# Redesigning a nanobody against a Bacillus DUF2187 protein

The target is a DUF2187 domain-containing protein from Bacillus, or possibly one domain of it. Its binding site combines several strands, a short helix and the stretch leading to the C-terminus. The binder is a 119-residue nanobody.

Target sequence: MERTISTIKQGDYVQFPHRKDSSLKLTGYVVNILTNTIVVDISEMILSGKYKDIDTRQVVKHGRYKKVRVRKNKAS

Starting nanobody: QVQLVETGGGLVQPGGSLRLSCAASGFTISESALGWARQVPGKGLEWVSRIRIGGATNYQDSVKGRFTISRDNAKSTVYLQMNSLKPEDTAVYYCAKFVVTPFEVEMLWGQGTQVTVSS

A model of the two together, with the target as the first chain:
Amino acid sequence: MERTISTIKQGDYVQFPHRKDSSLKLTGYVVNILTNTIVVDISEMILSGKYKDIDTRQVVKHGRYKKVRVRKNKAS
Amino acid sequence: QVQLVETGGGLVQPGGSLRLSCAASGFTISESALGWARQVPGKGLEWVSRIRIGGATNYQDSVKGRFTISRDNAKSTVYLQMNSLKPEDTAVYYCAKFVVTPFEVEMLWGQGTQVTVSS
């Protein structure tokens, strides 16, 4: 029934298309995992100041997101 | 320029406590997800704890109940209170800042502070 739940957990980062504009990609981390969807918090992306009128919490169907690896770099 | 400077490491006996501090500069810490990662000798870097923009916290299972992450936005400082320390907590601890764009997530970390738990 749940196709990708075993590979995703709270705190993982995911990328997914905006529901109303699939050319717009959104990235945030998983807050909650439900039977058919996940809830993603995108506030970290939004605070760049470049994104208006997008809710910080997004509901995304299973199969509509992909896990994003965290790239690791040393700060100066 | 983002800088993260960790302090507070040292040698401590099993069961002891340490408080790590991370002085952050070049960004507003209340607008970032921040955290701690550690590198155990001979192993890769593993995350330890994170504090979200809204203040919610997450912990690796092995430190839950013993470690507490916090921050002081006015001082631009992140803390890790480590209690009930065990030899397996021995590692270099790094403060981390998460940078999120639509296409990638990057974790930036500082120079690290050594924590050694040994009798």

Numbering runs sequentially along each chain, not by an antibody scheme. At the start, the binder's CDR1 and CDR2 loops meet the target's helix around E44 and L47. CDR3 crosses target Y13 and T27, then, with the framework that follows it, pairs backbone to backbone with target R71, N73 and A75.

Every structure and outcome here is computed, not measured. Each round tests changes on the baseline, the best design so far.

## Round 1: G54→T

All told, the G54→T variant is predicted to bind the target more strongly. This CDR2 glycine has no steady contact, whereas threonine brushes target Y29 and D41. Nearby, binder R52 gains a hydrogen bond to target Y13. Threonine is less flexible than glycine, so it may help by steadying the loop. The change joins the baseline.

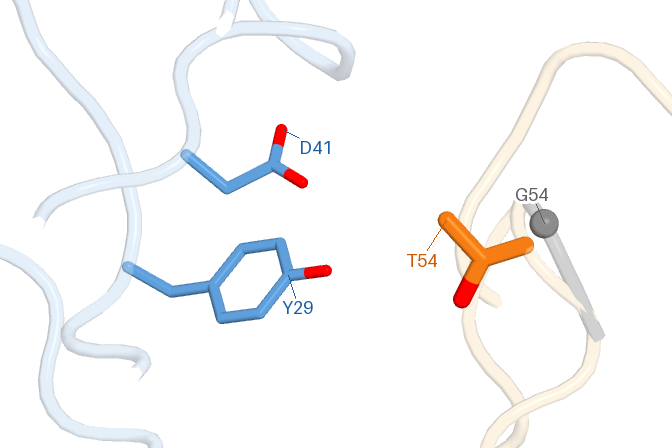
G54→T beside target Y29 and D41, with the old side chain in gray, the new one in orange and target residues in blue. Dashes in these pictures mark polar contacts in a single prediction; only those that persist from model to model count as bonds in the text.

## Round 2: T54→L and E106→A

Assuming the binder acquires T54→L and E106→A, the complex is expected to be far less stable. Leucine loses threonine's light contacts. In CDR3, alanine gives up glutamate's hydrogen bond and packing with target N73, only grazing that strand. Either loss could matter, and neither change is kept.

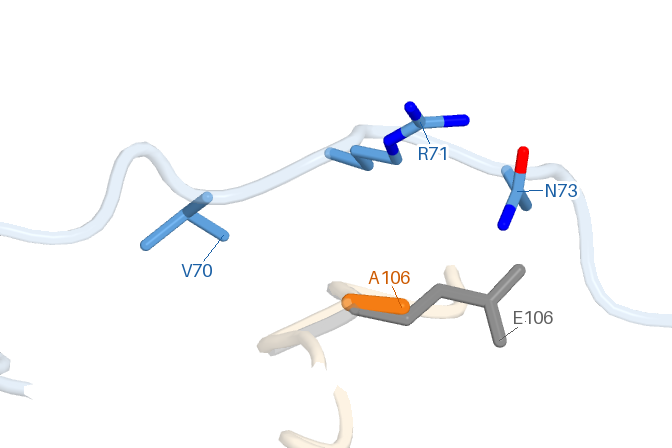
E106→A with target V70, R71 and N73.

## Round 3: F98→I

With F98→I present, the binder's predicted hold on the target loosens. The CDR3 phenylalanine rests against target Y13 and V70, while isoleucine only skims Y13 and E44. A broad ring probably fills this space better than a short, branched chain. F98 stays.

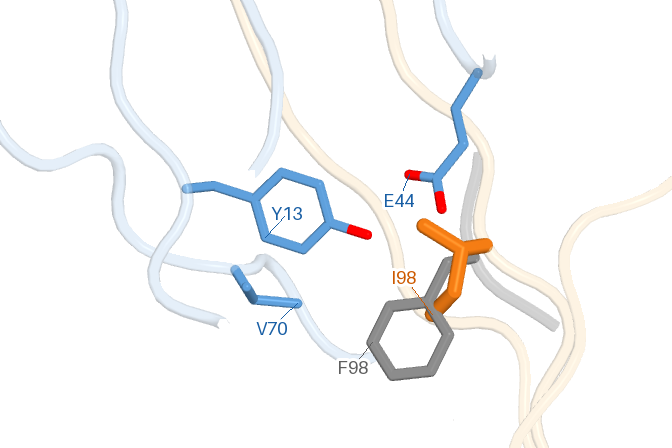
F98→I with target Y13, E44 and V70.

## Round 4: R52→V

R52→V is classed as strongly affinity-reducing in the prediction. This CDR2 arginine forms a salt bridge with target E44, hydrogen-bonds to target Y13 and the G11 backbone, and leans on target Y29. Valine keeps only the Y29 contact, suggesting that packing alone is not enough here. The baseline stands.

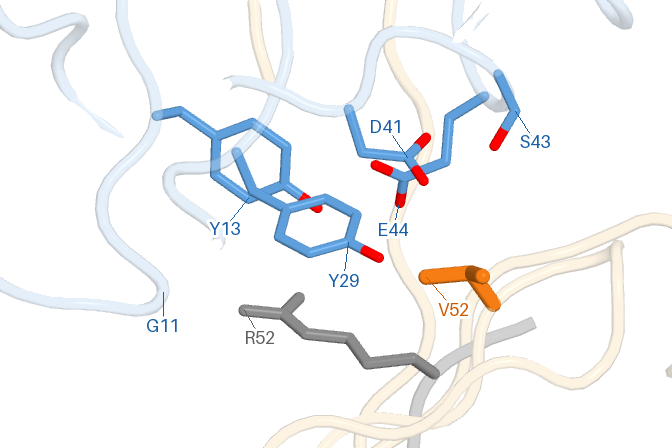
R52→V with target G11, Y13, Y29 and E44.

## Round 5: F98→Y

What F98→Y produces is tighter predicted binding. Tyrosine keeps the aromatic ring and adds a hydroxyl. Both residues sit against target Y13 and V70, so the contacts do not explain the gain. Y98 is carried forward with T54.

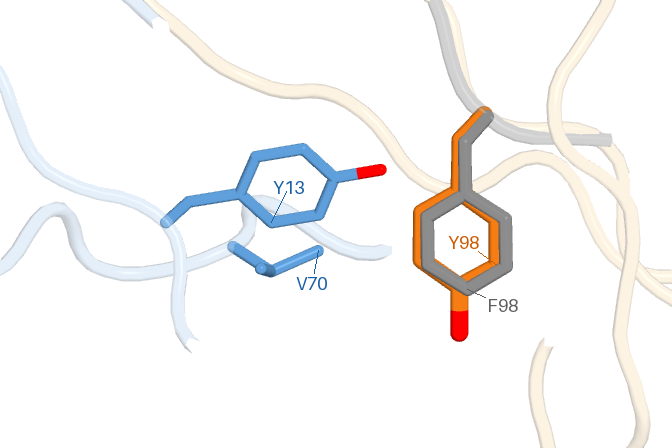
F98→Y with target Y13 and V70.

## Round 6: R52→H and I53→V

Taken together, R52→H and I53→V give a variant predicted to bind more strongly. Histidine gives up arginine's salt bridge and its bonds to target G11 and Y13, but nestles against target Y29 and E44 and hydrogen-bonds to E44. Where isoleucine touched only target E44, valine also meets S43 and L47, and its backbone bonds to E44.

Binder T54 now hydrogen-bonds to target Y29 too. The smaller pair may seat CDR2 better against the helix, though this round cannot divide the credit. Both changes enter the baseline.

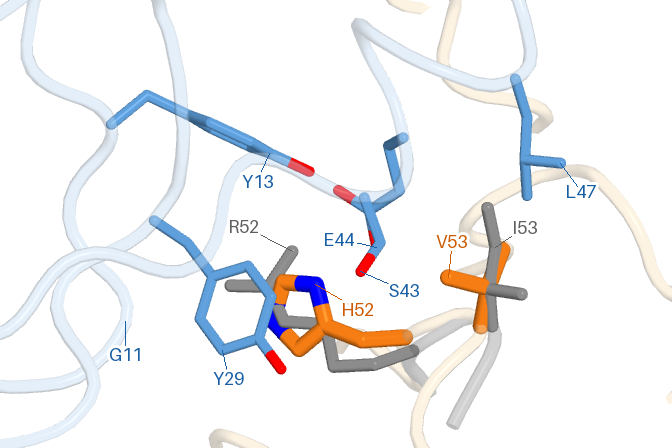
R52→H and I53→V with target Y29, S43, E44 and L47.

## Round 7: A33→Y

If the binder acquires A33→Y, the modelled complex becomes much less stable. This CDR1 alanine sits against target E44. Tyrosine adds packing and a hydrogen bond at target S43, but binder H52 leaves target Y29 and binder R50 loses its bond to target G11. The large ring may displace its neighbors, and it is not kept.

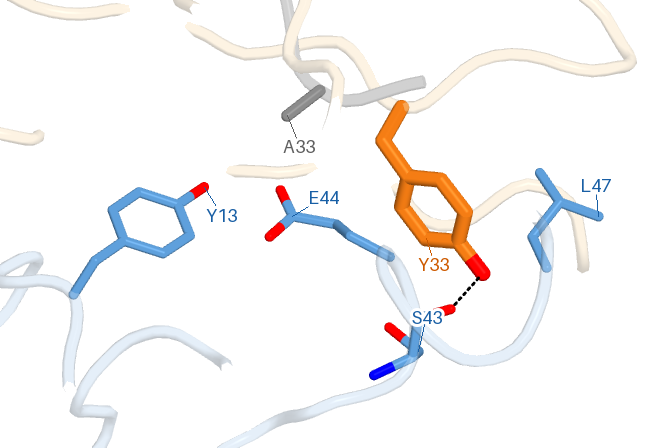
A33→Y with target Y13, S43, E44 and L47.

## Round 8: H52→R

Once H52→R is present, the binder's hold is predicted to loosen. Arginine recovers its old bonds to target G11, Y13 and E44, but binder V53 loses its contact with target S43 and its backbone bond to E44. This reversal isolates position 52: next to valine, histidine is favored, perhaps because it lets that neighbor settle. H52 stays.

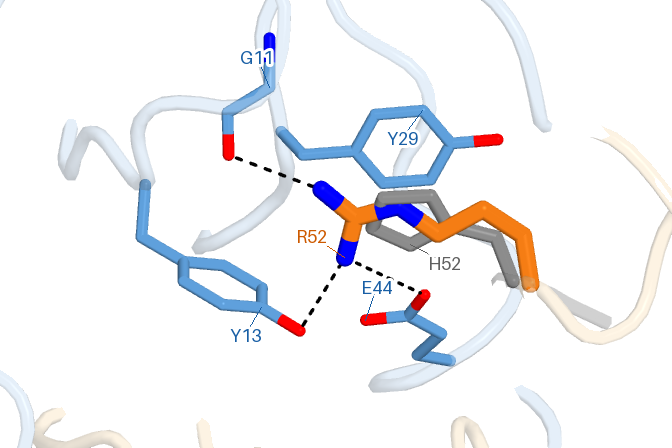
H52→R with target G11, Y13, Y29 and E44.

## Round 9: M107→H

The prediction marks M107→H as sharply affinity-reducing. At this CDR3 position, both residues make backbone bonds to target R71 and N73 and lie against K72, and histidine even adds target V70. The contacts leave the drop unexplained, although flexible, nonpolar methionine may fit better than a polar ring. M107 remains.

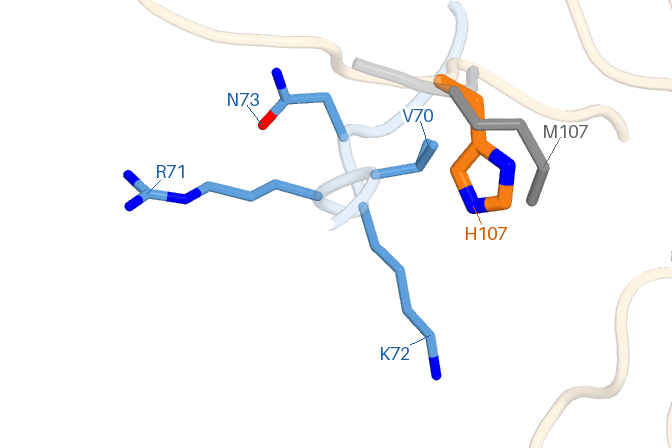
M107→H with target V70, R71, K72 and N73.

## Round 10: V100→Y

V100→Y produces far weaker computed binding. This CDR3 valine lodges among target Y13, T27, E44 and M45. Tyrosine keeps those partners and hydrogen-bonds to E44, but loses the backbone bond to target S48. Binder T101 and P102 also lose their backbone bonds to target T27, as though the extra bulk lifts the loop. The change is dropped.

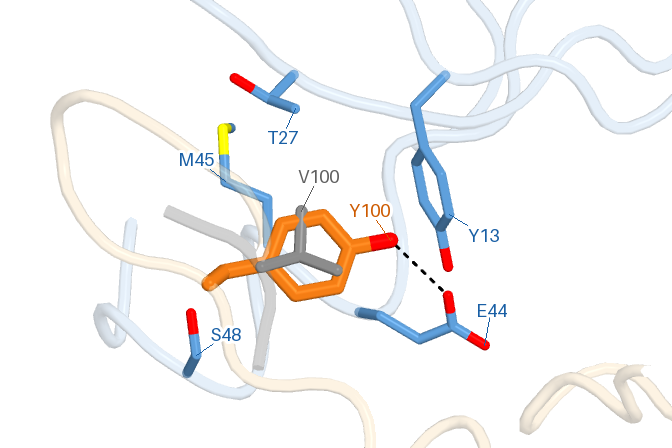
V100→Y with target Y13, T27, E44, M45 and S48.

## Round 11: H52→R and Y98→F

All told, the variant with H52→R and Y98→F is predicted to bind much more weakly. Arginine forms a salt bridge with target E44, while binder V53 again loses its backbone bond there. Phenylalanine touches target Y13 and V70, where the baseline's tyrosine now touches only V70. The drop exceeds that from H52→R alone, consistent with a preference for Y98. Neither reversal is kept.

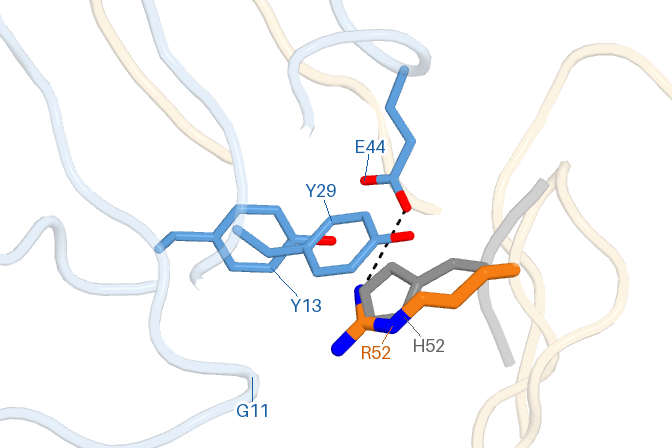
H52→R with target G11, Y13, Y29 and E44.

## Round 12: E104→W

Assuming the binder acquires E104→W, the complex is expected to be about as stable as before. This CDR3 glutamate forms a salt bridge with target R71, and tryptophan lies against the same arginine. Aromatic rings pair well with arginine, so one interaction may substitute for the other. The baseline keeps E104.

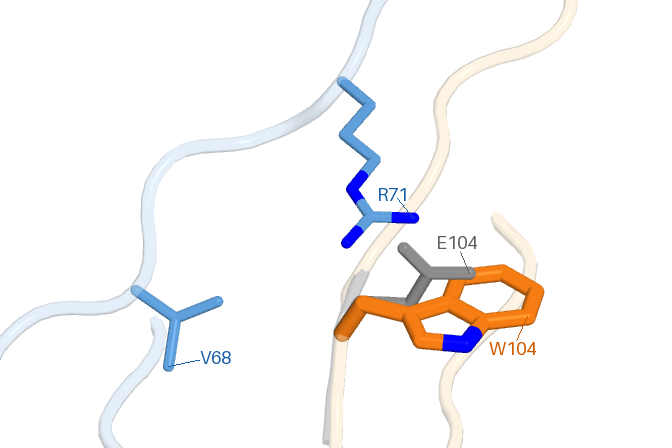
E104→W with target V68 and R71.

## Round 13: H52→K

With H52→K in place, the predicted hold loosens greatly. Lysine touches target Y29 but, despite its positive charge, does not engage target E44 as histidine does. Binder V53 also loses its backbone bond to E44. Placement of the polar group seems to matter more than charge, and H52 remains.

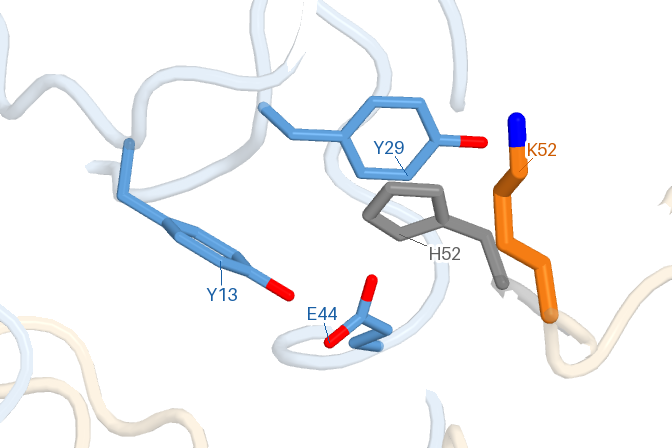
H52→K with target Y13, Y29 and E44.

## Round 14: V100→F

V100→F is computed to be strongly affinity-reducing. Phenylalanine keeps target Y13, T27 and E44 but loses M45 and the backbone bond to S48. As with tyrosine, binder T101 and P102 lose their bonds to target T27, which points to the ring's size as the likely problem. Valine stays.

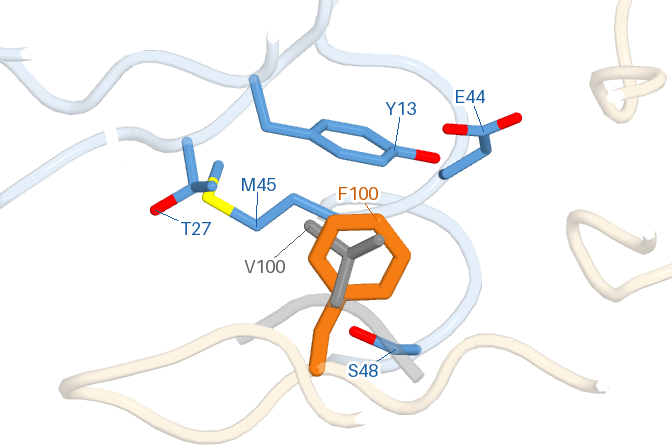
V100→F with target Y13, T27, E44, M45 and S48.

## Round 15: E31→D

What E31→D produces is essentially unaltered predicted binding. The CDR1 glutamate rests on target L47, which the shorter aspartate scarcely reaches. That contact appears to contribute little, and the baseline is unchanged.

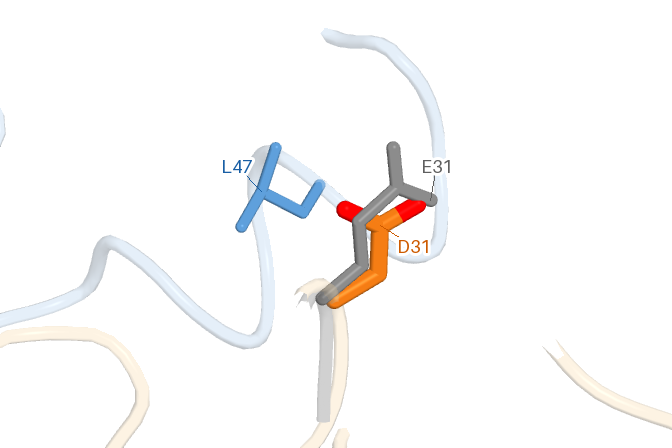
E31→D with target L47.

## Round 16: T54→V and M107→D

Overall, the variant carrying T54→V and M107→D is predicted to bind far more weakly. Valine resembles threonine but lacks its hydroxyl, and the hydrogen bond to target Y29 disappears. Aspartate preserves the backbone pairing but touches target V70 instead of K72, while binder L45 loses its backbone bond to K72. Either change could be responsible, and both are discarded.

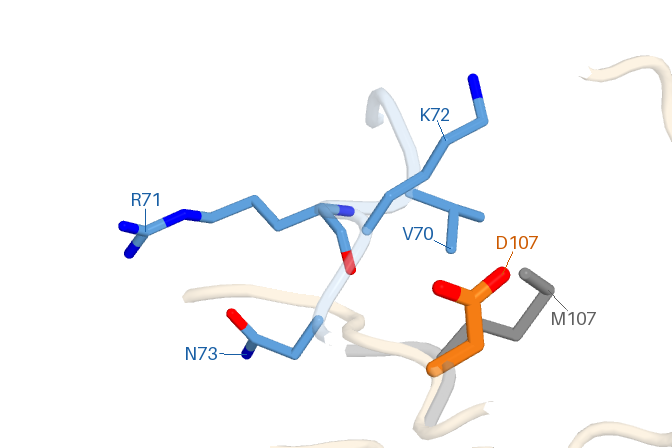
M107→D with target V70, R71, K72 and N73.

## Round 17: P102→S and V105→Y

Should the binder acquire P102→S and V105→Y, the modelled complex will be much less stable. Serine keeps the backbone bond to target Q15 but loses the one to T27, along with proline's packing against target M45 and Y51. Tyrosine retains valine's contacts with target Y13, V68, V70 and R71. Losing proline may slacken CDR3, or tyrosine may crowd the site, but the pair cannot tell us which. Neither is kept.

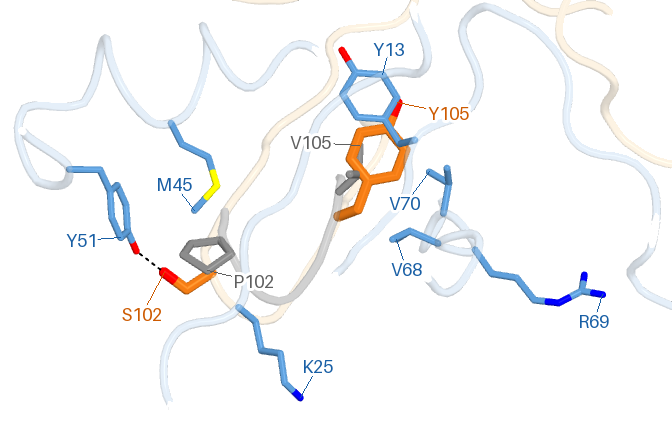
P102→S and V105→Y with target Y13, M45, Y51, V68 and V70.

## Round 18: A33→M

With A33→M present, the binder's hold is expected to loosen sharply. Methionine reaches target Y29 as well as alanine's partner E44, but binder H52 loses both its packing and its hydrogen bond with E44. Like tyrosine, it seems to take room that CDR2 needs. A33 stays.

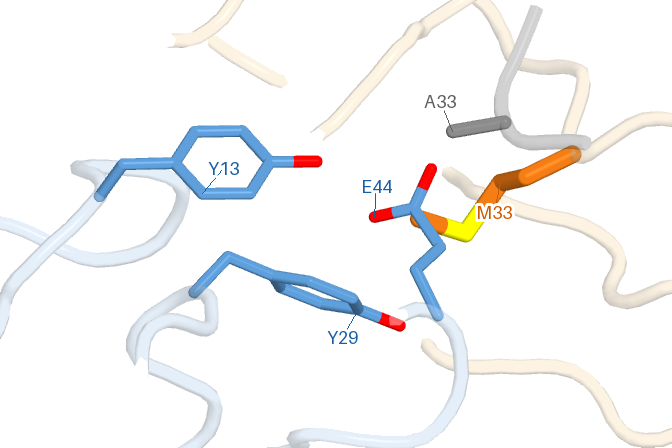
A33→M with target Y13, Y29 and E44.

## Round 19: E104→D

The prediction classes E104→D as roughly affinity-neutral. Aspartate is shorter than glutamate but keeps the salt bridge with target R71. Together with the tryptophan result, this suggests a tolerant position. The baseline retains E104.

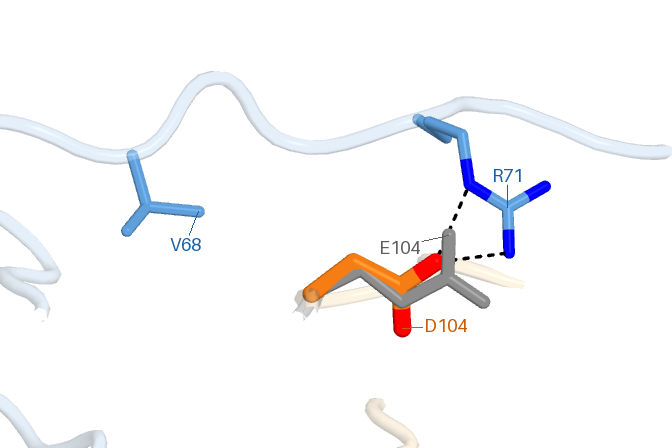
E104→D with target V68 and R71.

## The resulting design

The best design is the baseline set in round 6, carrying R52→H, I53→V, G54→T and F98→Y. It is predicted to bind far better than the starting nanobody, and its interface is modelled with confidence.

Final nanobody: QVQLVETGGGLVQPGGSLRLSCAASGFTISESALGWARQVPGKGLEWVSRIHVTGATNYQDSVKGRFTISRDNAKSTVYLQMNSLKPEDTAVYYCAKYVVTPFEVEMLWGQGTQVTVSS

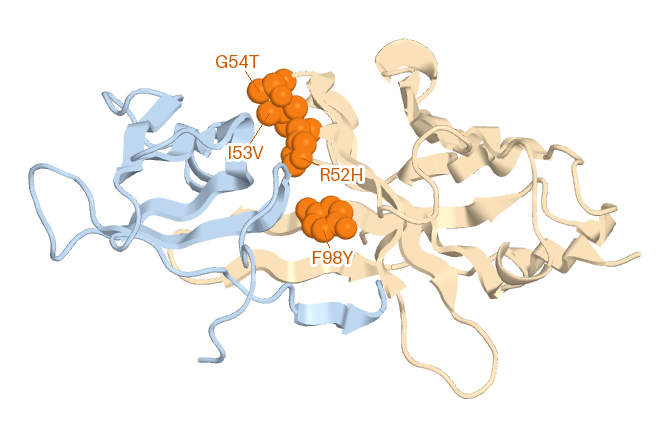
The whole final complex, with the target in pale blue, the binder in pale orange and side chains that differ from the start as orange spheres.

## What this target wants

In the predictions, CDR3 carries much of the interface. Binder V100 through P102 lie across target T27 and M45, while binder V105, M107 and framework W109 pair with the backbone of the target's C-terminal stretch. The predictions favor compact valine at 100, methionine over histidine at 107, and an aromatic ring at 98, preferably tyrosine. Binder P102, V105 and E106 were changed only alongside other positions, so keeping them is a cautious choice.

In CDR2, the favored arrangement is histidine at 52, hydrogen-bonded to target E44, followed by valine against the helix and threonine bonded to target Y29. Valine's own contribution is not isolated. Binder positions 31 and 104 tolerate the replacements tried.

The predictions argue against bulk at binder position 33, aromatic rings at 100, and side chains at 52 that fail to engage target E44. A larger residue can gain a contact while its neighbors lose theirs, so the favored side chains appear to be those that leave the surrounding loops well seated.